# Side-chain changes in an antibody Fv modelled against a BON domain-containing protein

The target was a BON domain-containing protein from Burkholderiaceae, possibly one domain of the full protein. Its site combined acidic loops with a short stretch of strand surface. All structures were modelled, so every effect on binding is a prediction rather than a measurement.

Target sequence: MAFKAFADDASILNIHGDAFTVTNDPERVVLSGTLEVTRDQAGLAAALALQQAVASIVDALQHDPALPEHVPEAPPAPTGKIKNPFAG

Starting Fv: VH: EVQLVESGGGLVQPGGSLRLSCAASGFTSSRYPMHWVRQAPGKGLEWVASIRAYFGMISYADSVKGRFTISADTSKNTAYLQMNSLRAEDTAVYYCARDGDYYERRPLRGRFTMAYWGQGTLVTVSS VL: DIQMTQSPSSLSASVGDRVTITCRASQSIIFFLAWYQQKPGKAPKLLIYSAGNLQSGVPSRFSGSRSGTDFTLTISSLQPEDFATYYCQQSFDRPLTFGQGTKVEIK

Backbone model:
């Protein structure tokens, strides 16, 4: 679906309302809450939604050829001024 | 120690321009969401703009879009707010703020939550 | 835009009182709500993030809670230094928006 792991800092995916959330960020995705997967159609729908989110995360990590061992702590920023390509 | 120091406020006539600076120390500002928040005299807080320079992410409140430009100079660890076409309703104390330490494995649910603030700089737009 | 409606606009209370301030969001913001304290002439100070998490260095008499789109800041035993204006802020979506503030006056 529309959730693209690590692609923005604004996307939030809810599963079963706000019982379980997936919060996006360019450096980390946070999965938080409690998701009950009952053995019925509602449980299947919740499981499929979770599967989609996790698949996006795995895909992004597996296809990152420069994947670091650790997220850098306060690393040197790129030198020079960074202009907003999406201004306006 | 994380510190934010605003400067560049002052008195300006309507239609004029000012450039505010937010000098950061104690952290690399380009990796954190940095925000400008303003407070008109006797009024509440209003978010103005945000930048996360390392990732090229910028956003503006509708009230300032097209007139204000947020930017950063990574070599000076400083964020800027260029304010053009100023109006009387832009009169406010302008604060620079930074998100909490969620990049250091703190609770990530604190995003866009302004844990560090500068002292503010006053902008007065008056004839 | 997500509107944050705070109540009351002001209140007066005595040292030791339990004080409750509420904030209602115009739509679901999940738990993405922060509380700030601002004293006259000073910058805001973060008290609570993500509805109920106490920021480092904030006294434990402050707490936050959520019921749906209603959020509550509670001061369990008001102290003289708690004289201030309190703001909620939703951190769910841009534009980031604040409640109008609640001024707490100590009798």
């Amino acid at each position: 679906m529309a959730f693209k792991a690590f692609a923005d800092d604004a996307s939030i995916l809810n599963i079963h309302g706000d019982a379980f959330t997936v919060t996006n960020d360019p450096e980390r995705v946070v999965l938080s809450g409690t998701l009950e997967v009952t053995r019925d159609q509602a449980g299947l729908a919740a499981a499929l939604a979770l599967q989609q989110a996790v698949a996006s995360i795995v895909d992004a990590l597996q296809h990152d050829p420069a994947l670091p061992e650790h997220v850098p702590e306060a690393p040197p920023a790129p030198t020079g001024k960074i202009k907003n390509p999406f201004a306006g | 120690e994380v510190q934010l120091v605003e400067s560049g406020g002052g008195l300006v006539q309507p239609g004029g321009s000012l450039r505010l600076s937010c000098a950061a120390s104690g952290f690399t500002s380009s990796r954190y969401p940095m925000h400008w928040v303003r407070q008109a005299p006797g009024k509440g807080l209003e978010w103005v703009a945000s930048i996360r320079a390392y990732f090229g992410m910028i956003s503006y409140a509708d009230s300032v879009k097209g007139r204000f430009t947020i930017s950063a100079d990574t070599s000076k660890n400083t964020a800027y707010l260029q304010m053009n076409s100023l109006r009387a309703e832009d009169t406010a104390v302008y604060y620079c703020a930074r998100d909490g330490d969620y990049y250091e494995r703190r609770p990530l649910r604190g995003r866009f939550t302004m844990a560090y603030w500068g002292q503010g700089t006053l902008v007065t737009v008056s004839s | 835009d997500i509107q944050m409606t705070q109540s009351p606009s002001s209140l007066s209370a005595s040292v030791g009182d339990r004080v409750t301030i509420t904030c209602r969001a115009s739509q679901s913001i999940i738990f993405f709500l922060a509380w700030y304290q601002q004293k006259p002439g000073k910058a805001p100070k973060l008290l609570i993030y993500s509805a109920g998490n106490l920021q480092s260095g904030v006294p434990s008499r402050f707490s936050g809670s959520r019921s749906g789109t209603d959020f509550t800041l509670t001061i369990s035993s008001l102290q003289p230094e708690d004289f201030a204006t309190y703001y909620c802020q939703q951190s769910f979506d841009r534009p980031l928006t604040f409640g109008q503030g609640t001024k707490v006056e100590i009798k």

Numbering is sequential along each chain, and binder residues are labelled heavy or light. Initially, the heavy chain met the loops around target Asp9 and Asp25 to Glu27, while the light chain reached target Asp9, Ile12, Asp18 and Thr21. Each variant was built on, and compared with, the running best.

## Heavy p.Thr28Gln/p.Arg31Asn/p.Arg52Tyr/p.Ala53Leu

Heavy Arg31 formed a salt bridge with target Glu27, and heavy Arg52 with target Asp25 and Glu27. Heavy Thr28 grazed target Ala74 and Pro75, while heavy Ala53 made no stable contact. Predicted affinity was lower, and no reliable pose emerged. Removing two positive charges from an acidic loop was the likeliest cause.

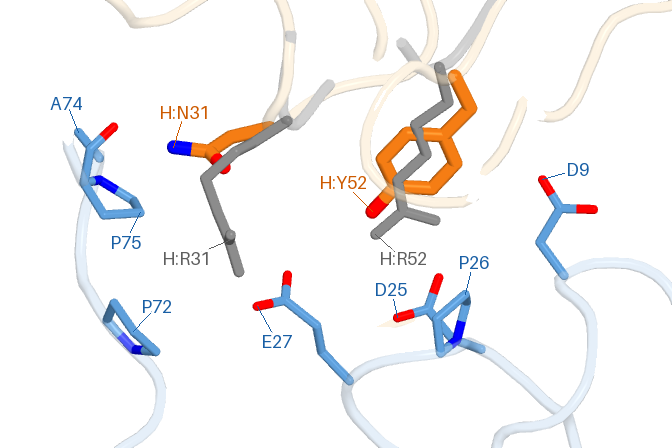
Heavy p.Arg52Tyr/p.Arg31Asn superposed on the earlier pose near target Asp25 and Glu27, with old side chains gray, new ones orange and target residues blue. In every panel, a dashed line is a polar contact in that particular model; some don't hold up in repeat predictions, and the text doesn't count them.

## Heavy p.Arg52Tyr/p.Met57Phe/p.Ile58Val/p.Tyr102Phe

Besides the bridging heavy Arg52, this variant altered heavy Met57, which lay against target Asp8, Asp9 and Pro26. Heavy Tyr102 brushed target Asp25 and Arg28, and heavy Ile58 had no steady partner. The calculation strongly disfavored it and could not place it confidently. Tyrosine cannot reproduce arginine's charge pairing, although the more rigid phenylalanine at heavy 57 may also have fitted poorly.

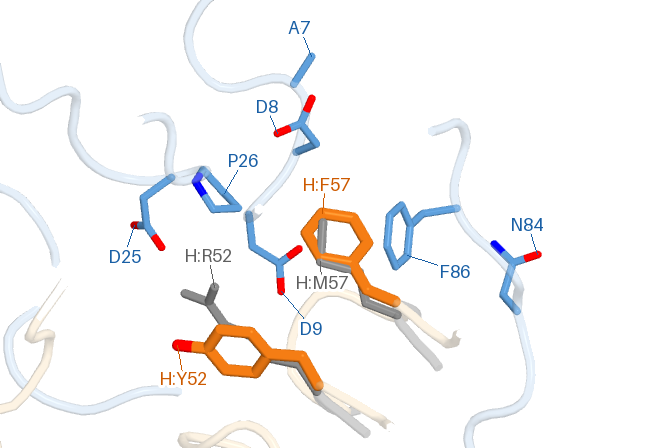
Heavy p.Met57Phe/p.Arg52Tyr with target Asp8, Asp9, Asp25 and Pro26.

## Heavy p.Arg52Leu/p.Tyr102Lys

Both original residues faced target Asp25, heavy Arg52 through a salt bridge and heavy Tyr102 only marginally. The variant was predicted to bind much more weakly, without a dependable pose. Leucine offers carboxylates no partner, and a lysine elsewhere apparently could not compensate.

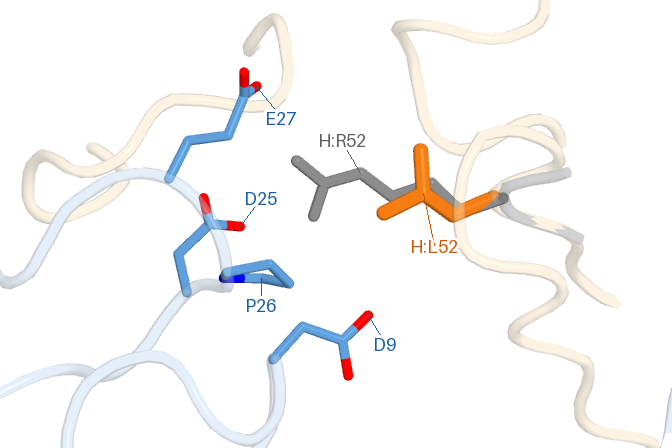
Heavy p.Arg52Leu superposed on the earlier pose near target Asp25 and Glu27.

## Heavy p.Arg52Leu and light p.Arg94Ser

These changes replaced the arginine bridging target Asp25 and Glu27 and the CDR-L3 arginine paired with target Asp9. A large predicted loss followed, and the pose became uncertain. Charge pairing had probably been removed from two acidic loops at once.

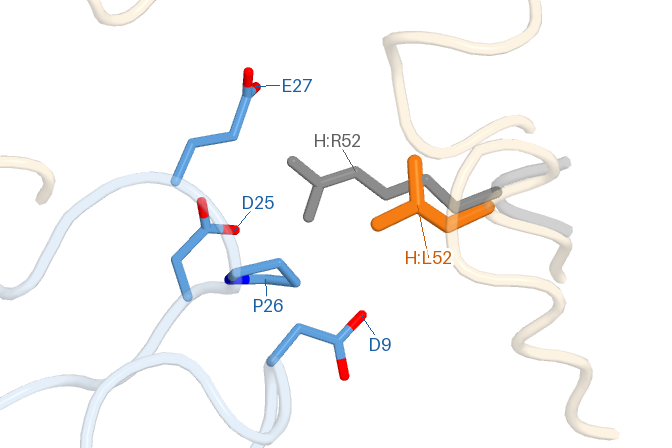
Heavy p.Arg52Leu superposed on the earlier pose near target Asp9, Asp25 and Glu27.

## Heavy p.Asp101His and light p.Phe31Arg

Heavy Asp101, in CDR-H3, made no stable contact, whereas light Phe31, in CDR-L1, rested on target Thr21. Predicted affinity was higher, and this variant became the running best. In a shifted pose, heavy His101 lay against target Asp25 and hydrogen-bonded to it, while light Arg31 hydrogen-bonded to target Thr21. The new polar contacts and a less negative binder plausibly suited the acidic site, though neither change was tested alone.

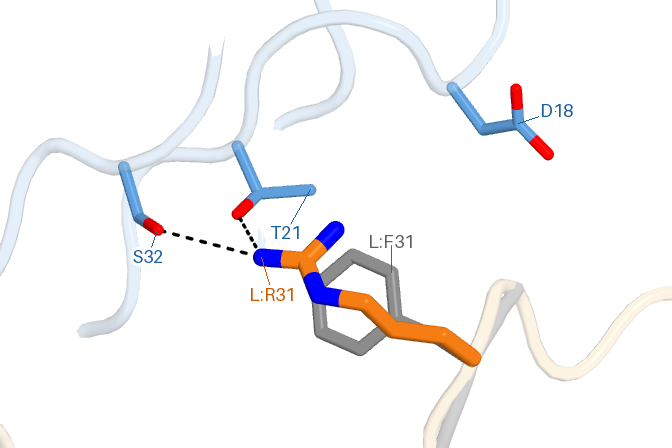
Light p.Phe31Arg near target Asp18 and Thr21, with the old binder superposed on the new pose.

## Heavy p.Gly26Lys and light p.Arg31Leu/p.Gln55Asn/p.Arg94Ala

Light Arg31 hydrogen-bonded to target Thr21, and light Arg94 paired with target Asp9. Heavy Gly26 skimmed target Ala77, and light Gln55 had no steady partner. The variant was heavily disfavored by the calculation, which found no reliable pose. Since hydrophobic phenylalanine had been tolerated at light 31, the lost bridge to target Asp9 was at least as plausible a cause as the leucine.

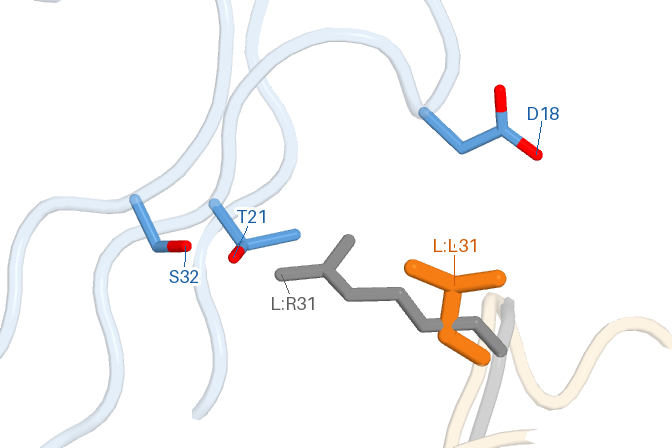
Light p.Arg31Leu superposed on the earlier pose near target Asp18 and Thr21.

## Heavy p.Thr28Trp/p.Arg111His

Heavy Thr28 now lay against target Pro75. Heavy Arg111 hydrogen-bonded to the backbone of target Asp9 and stretched across target Ile12 and Thr23. Predicted affinity was far lower, with no trustworthy pose. Histidine was probably too short to serve both roles, although the bulky tryptophan could also have interfered.

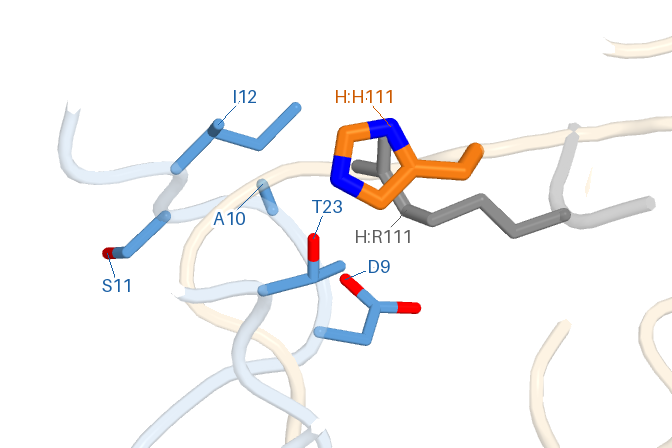
Heavy p.Arg111His superposed on the earlier pose near target Asp9, Ile12 and Thr23.

## Heavy p.Gly26Asn/p.Glu104Lys

Heavy Gly26 only grazed target Ala77, while heavy Glu104 shared a backbone hydrogen bond with target Arg28. Predicted affinity was essentially unchanged, and the running best was kept. Neither new residue held a contact. As the pose shifted, heavy Arg52 gained a bridge to target Asp9 and contact with Pro26, but heavy His101 and Leu108 left target Asp25. These effects may have cancelled.

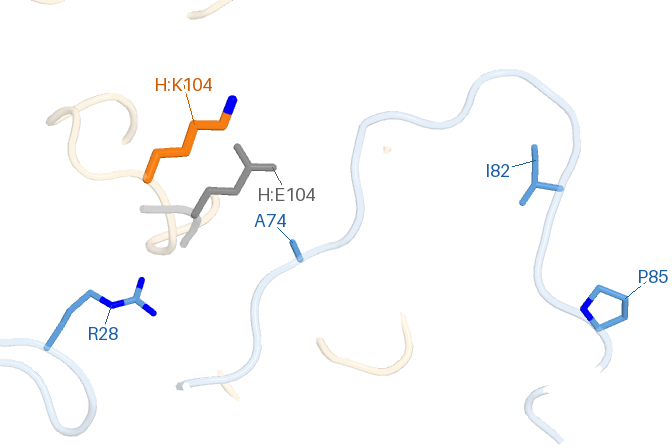
Heavy p.Glu104Lys with target Arg28 and Ala74.

## Heavy p.Arg52Asn/p.Met57Tyr

These CDR-H2 changes replaced the arginine bridging target Asp25 and Glu27 and the methionine covering target Asp8, Asp9 and Pro26. Much weaker binding was predicted, and no pose was convincing. Asparagine is polar but short and neutral, so polarity alone seemed insufficient, although the tyrosine's effect could not be separated.

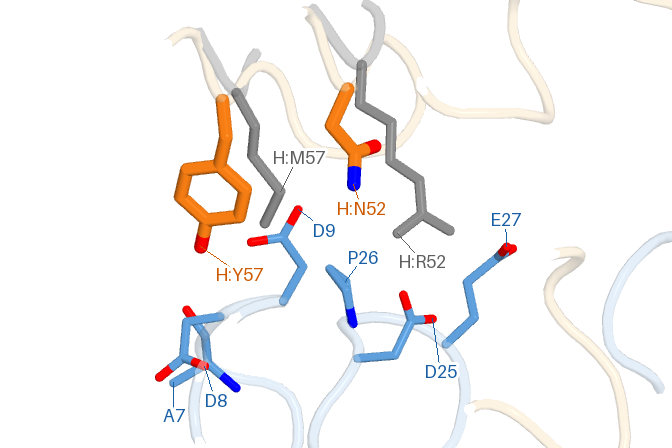
Heavy p.Met57Tyr/p.Arg52Asn superposed on the earlier pose near target Asp9, Asp25, Pro26 and Glu27.

## Heavy p.Phe27Ile/p.Tyr103Val/p.Phe112Met/p.Tyr116Arg

Heavy Tyr103 contacted target Glu27 and Pro72 to Ala74, with a backbone hydrogen bond to target Arg28. Heavy Phe112 covered target Asp9 and Ala10, heavy Phe27 brushed target Pro75, and heavy Tyr116 had no stable contact. The calculation was largely indifferent, so the changes were not retained. Among the new residues, only heavy Met112 touched the target, faintly, at Asp9. The pose moved, separating heavy His101 from target Asp25, but heavy Arg52 gained a bridge to target Asp9 and heavy Arg31 settled against target Glu27, perhaps offsetting the lost aromatic contacts.

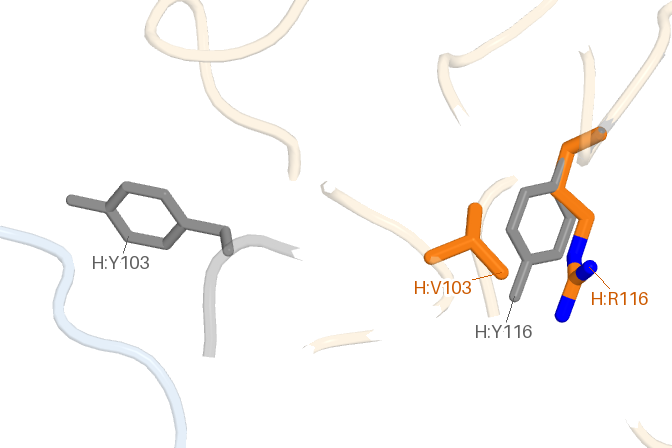
Heavy p.Tyr103Val/p.Tyr116Arg, with the old binder superposed on the new pose and no target residue close enough to draw.

## Heavy p.Gly110Phe/p.Tyr116Val and light p.Gln55Trp/p.Arg94His

Of the four original residues, only light Arg94 held a steady contact, its salt bridge with target Asp9. The result was a predicted loss. None of the replacements engaged the target, and in the shifted pose heavy Arg111 traded target Thr23 for Ala10, while heavy Leu108 left target Arg28. Heavy Arg52 picked up target Asp9, but this apparently did not make up for the missing light-chain bridge.

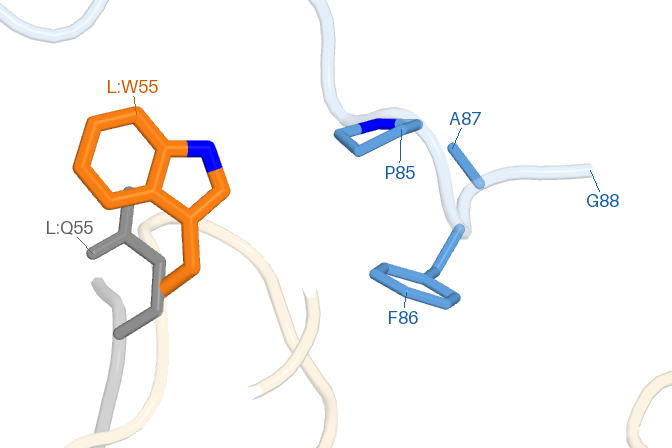
Light p.Gln55Trp with target Pro85, Phe86, Ala87 and Gly88.

## Heavy p.Arg52Glu and light p.Ser56Gly

Heavy Arg52 still bridged target Asp25 and Glu27, whereas light Ser56 had no stable contact. Predicted affinity was much lower, and the complex could not be modelled confidently. A carboxylate facing two others would be expected to repel them.

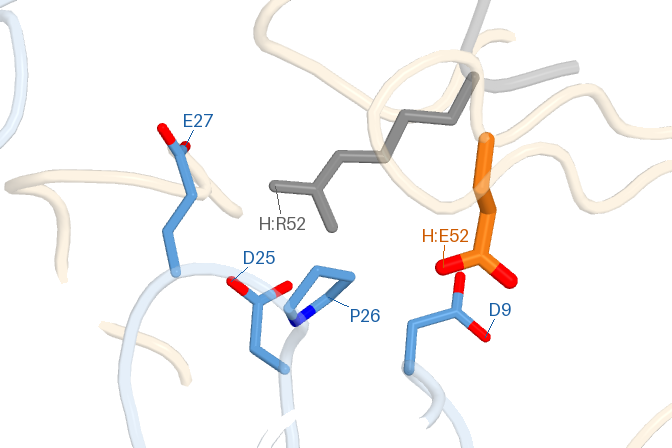
Heavy p.Arg52Glu superposed on the earlier pose near target Asp25 and Glu27.

## Heavy p.Glu104Asn and light p.Ile30Arg

Heavy Glu104 shared its backbone hydrogen bond with target Arg28, and light Ile30 sat against target Asn14, Asp18 and Thr21. The calculation strongly disfavored the pair and gave no reliable pose. Because lysine had been tolerated at heavy 104, suspicion fell mainly on light Arg30, which may have been too long for its niche despite the nearby aspartate.

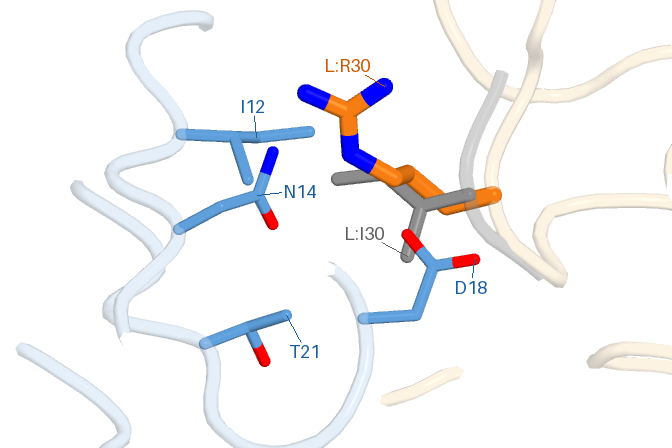
Light p.Ile30Arg with target Asn14, Asp18 and Thr21.

## Light p.Ile30Asn/p.Phe92Arg

Light Ile30 lay against target Asn14, Asp18 and Thr21, and light Phe92 against target Ile12. This variant was predicted to bind more tightly and became the running best. Light Asn30 kept the contact with target Thr21 and added hydrogen bonds to target Asn14 and the Asp18 backbone, while light Arg92 still covered target Ile12. The pose shifted, costing contacts from heavy Leu108 and Phe112. A compact amide probably suited this polar niche, although the arginine may have shared the credit.

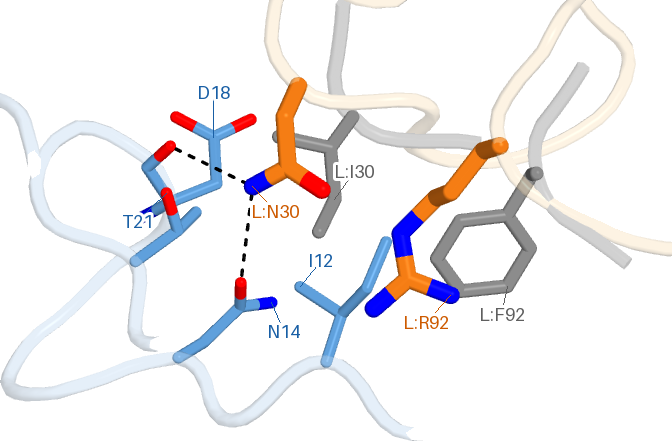
Light p.Ile30Asn/p.Phe92Arg with target Ile12, Asn14, Asp18 and Thr21.

## Heavy p.Ser30Gly/p.Tyr32Glu/p.Leu108Gly/p.Gly110Ala

Heavy Tyr32 grazed target Pro75, and the other three residues had no stable contact at this stage. The calculation favored the variant, which became the running best. None of the new residues engaged the target, but the pose shifted. Heavy Phe27 settled on target Pro75 and heavy Arg31 against target Glu27. Heavy Arg52 exchanged target Glu27 for Asp9, and heavy His101 lost its hydrogen bond to target Asp25. The contacts did not clearly explain the predicted gain, which may have reflected altered loop shape.

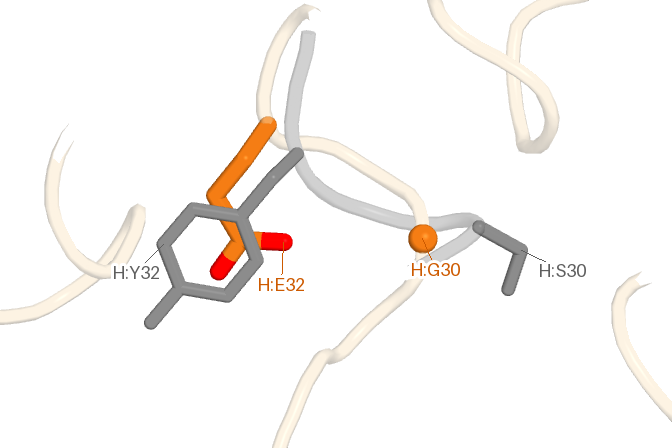
Heavy p.Tyr32Glu/p.Ser30Gly, with the old binder superposed on the new pose and no target residue close enough to draw.

## The resulting design and the target's preferences

The best design carried heavy p.Ser30Gly/p.Tyr32Glu/p.Asp101His/p.Leu108Gly/p.Gly110Ala and light p.Ile30Asn/p.Phe31Arg/p.Phe92Arg. Its interface was modelled confidently, and its predicted affinity was far higher than at the start.

Final Fv: VH: EVQLVESGGGLVQPGGSLRLSCAASGFTSGREPMHWVRQAPGKGLEWVASIRAYFGMISYADSVKGRFTISADTSKNTAYLQMNSLRAEDTAVYYCARDGHYYERRPGRARFTMAYWGQGTLVTVSS VL: DIQMTQSPSSLSASVGDRVTITCRASQSINRFLAWYQQKPGKAPKLLIYSAGNLQSGVPSRFSGSRSGTDFTLTISSLQPEDFATYYCQQSRDRPLTFGQGTKVEIK

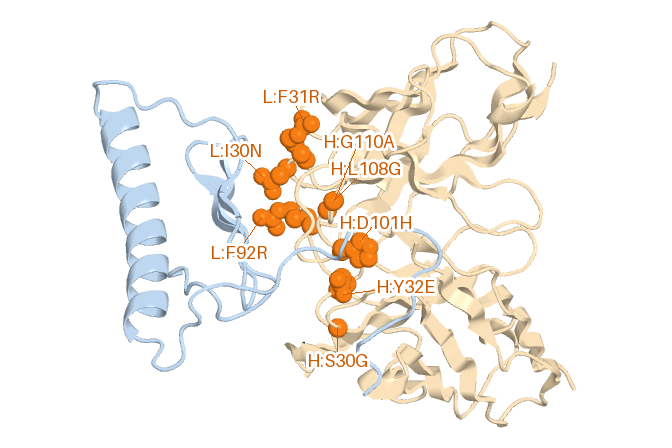
The whole final complex, with the target pale blue, the binder pale orange and side chains differing from the start as orange spheres.

The predictions favored long, positive side chains facing the target's acidic loops. Heavy Arg52 bridged target Asp9 and Asp25, heavy Arg31 target Glu27, light Arg94 target Asp9, and the framework residue light Arg66 target Asp18. Heavy Arg111 linked the target Asp9 backbone to the surface of target Ile12 and Thr23.

Around these charges, the models favored a small hydrogen-bonding residue at light 30, beside target Asn14, Asp18 and Thr21. Target Ile12 was covered by light Phe32 and Arg92, and target Pro26 by heavy Phe55 and Met57. Heavy Tyr102 and Tyr103 hydrogen-bonded to target Asp25 and Glu27, respectively, although the latter tyrosine appeared replaceable.

The predictions argued against neutral or acidic replacements at heavy 52, against removing the arginines at light 94 or heavy 111, and, more tentatively, against arginine at light 30 or aromatics at heavy 57. No change was tested alone, so these preferences remained inferences, with the strongest support for keeping heavy Arg52.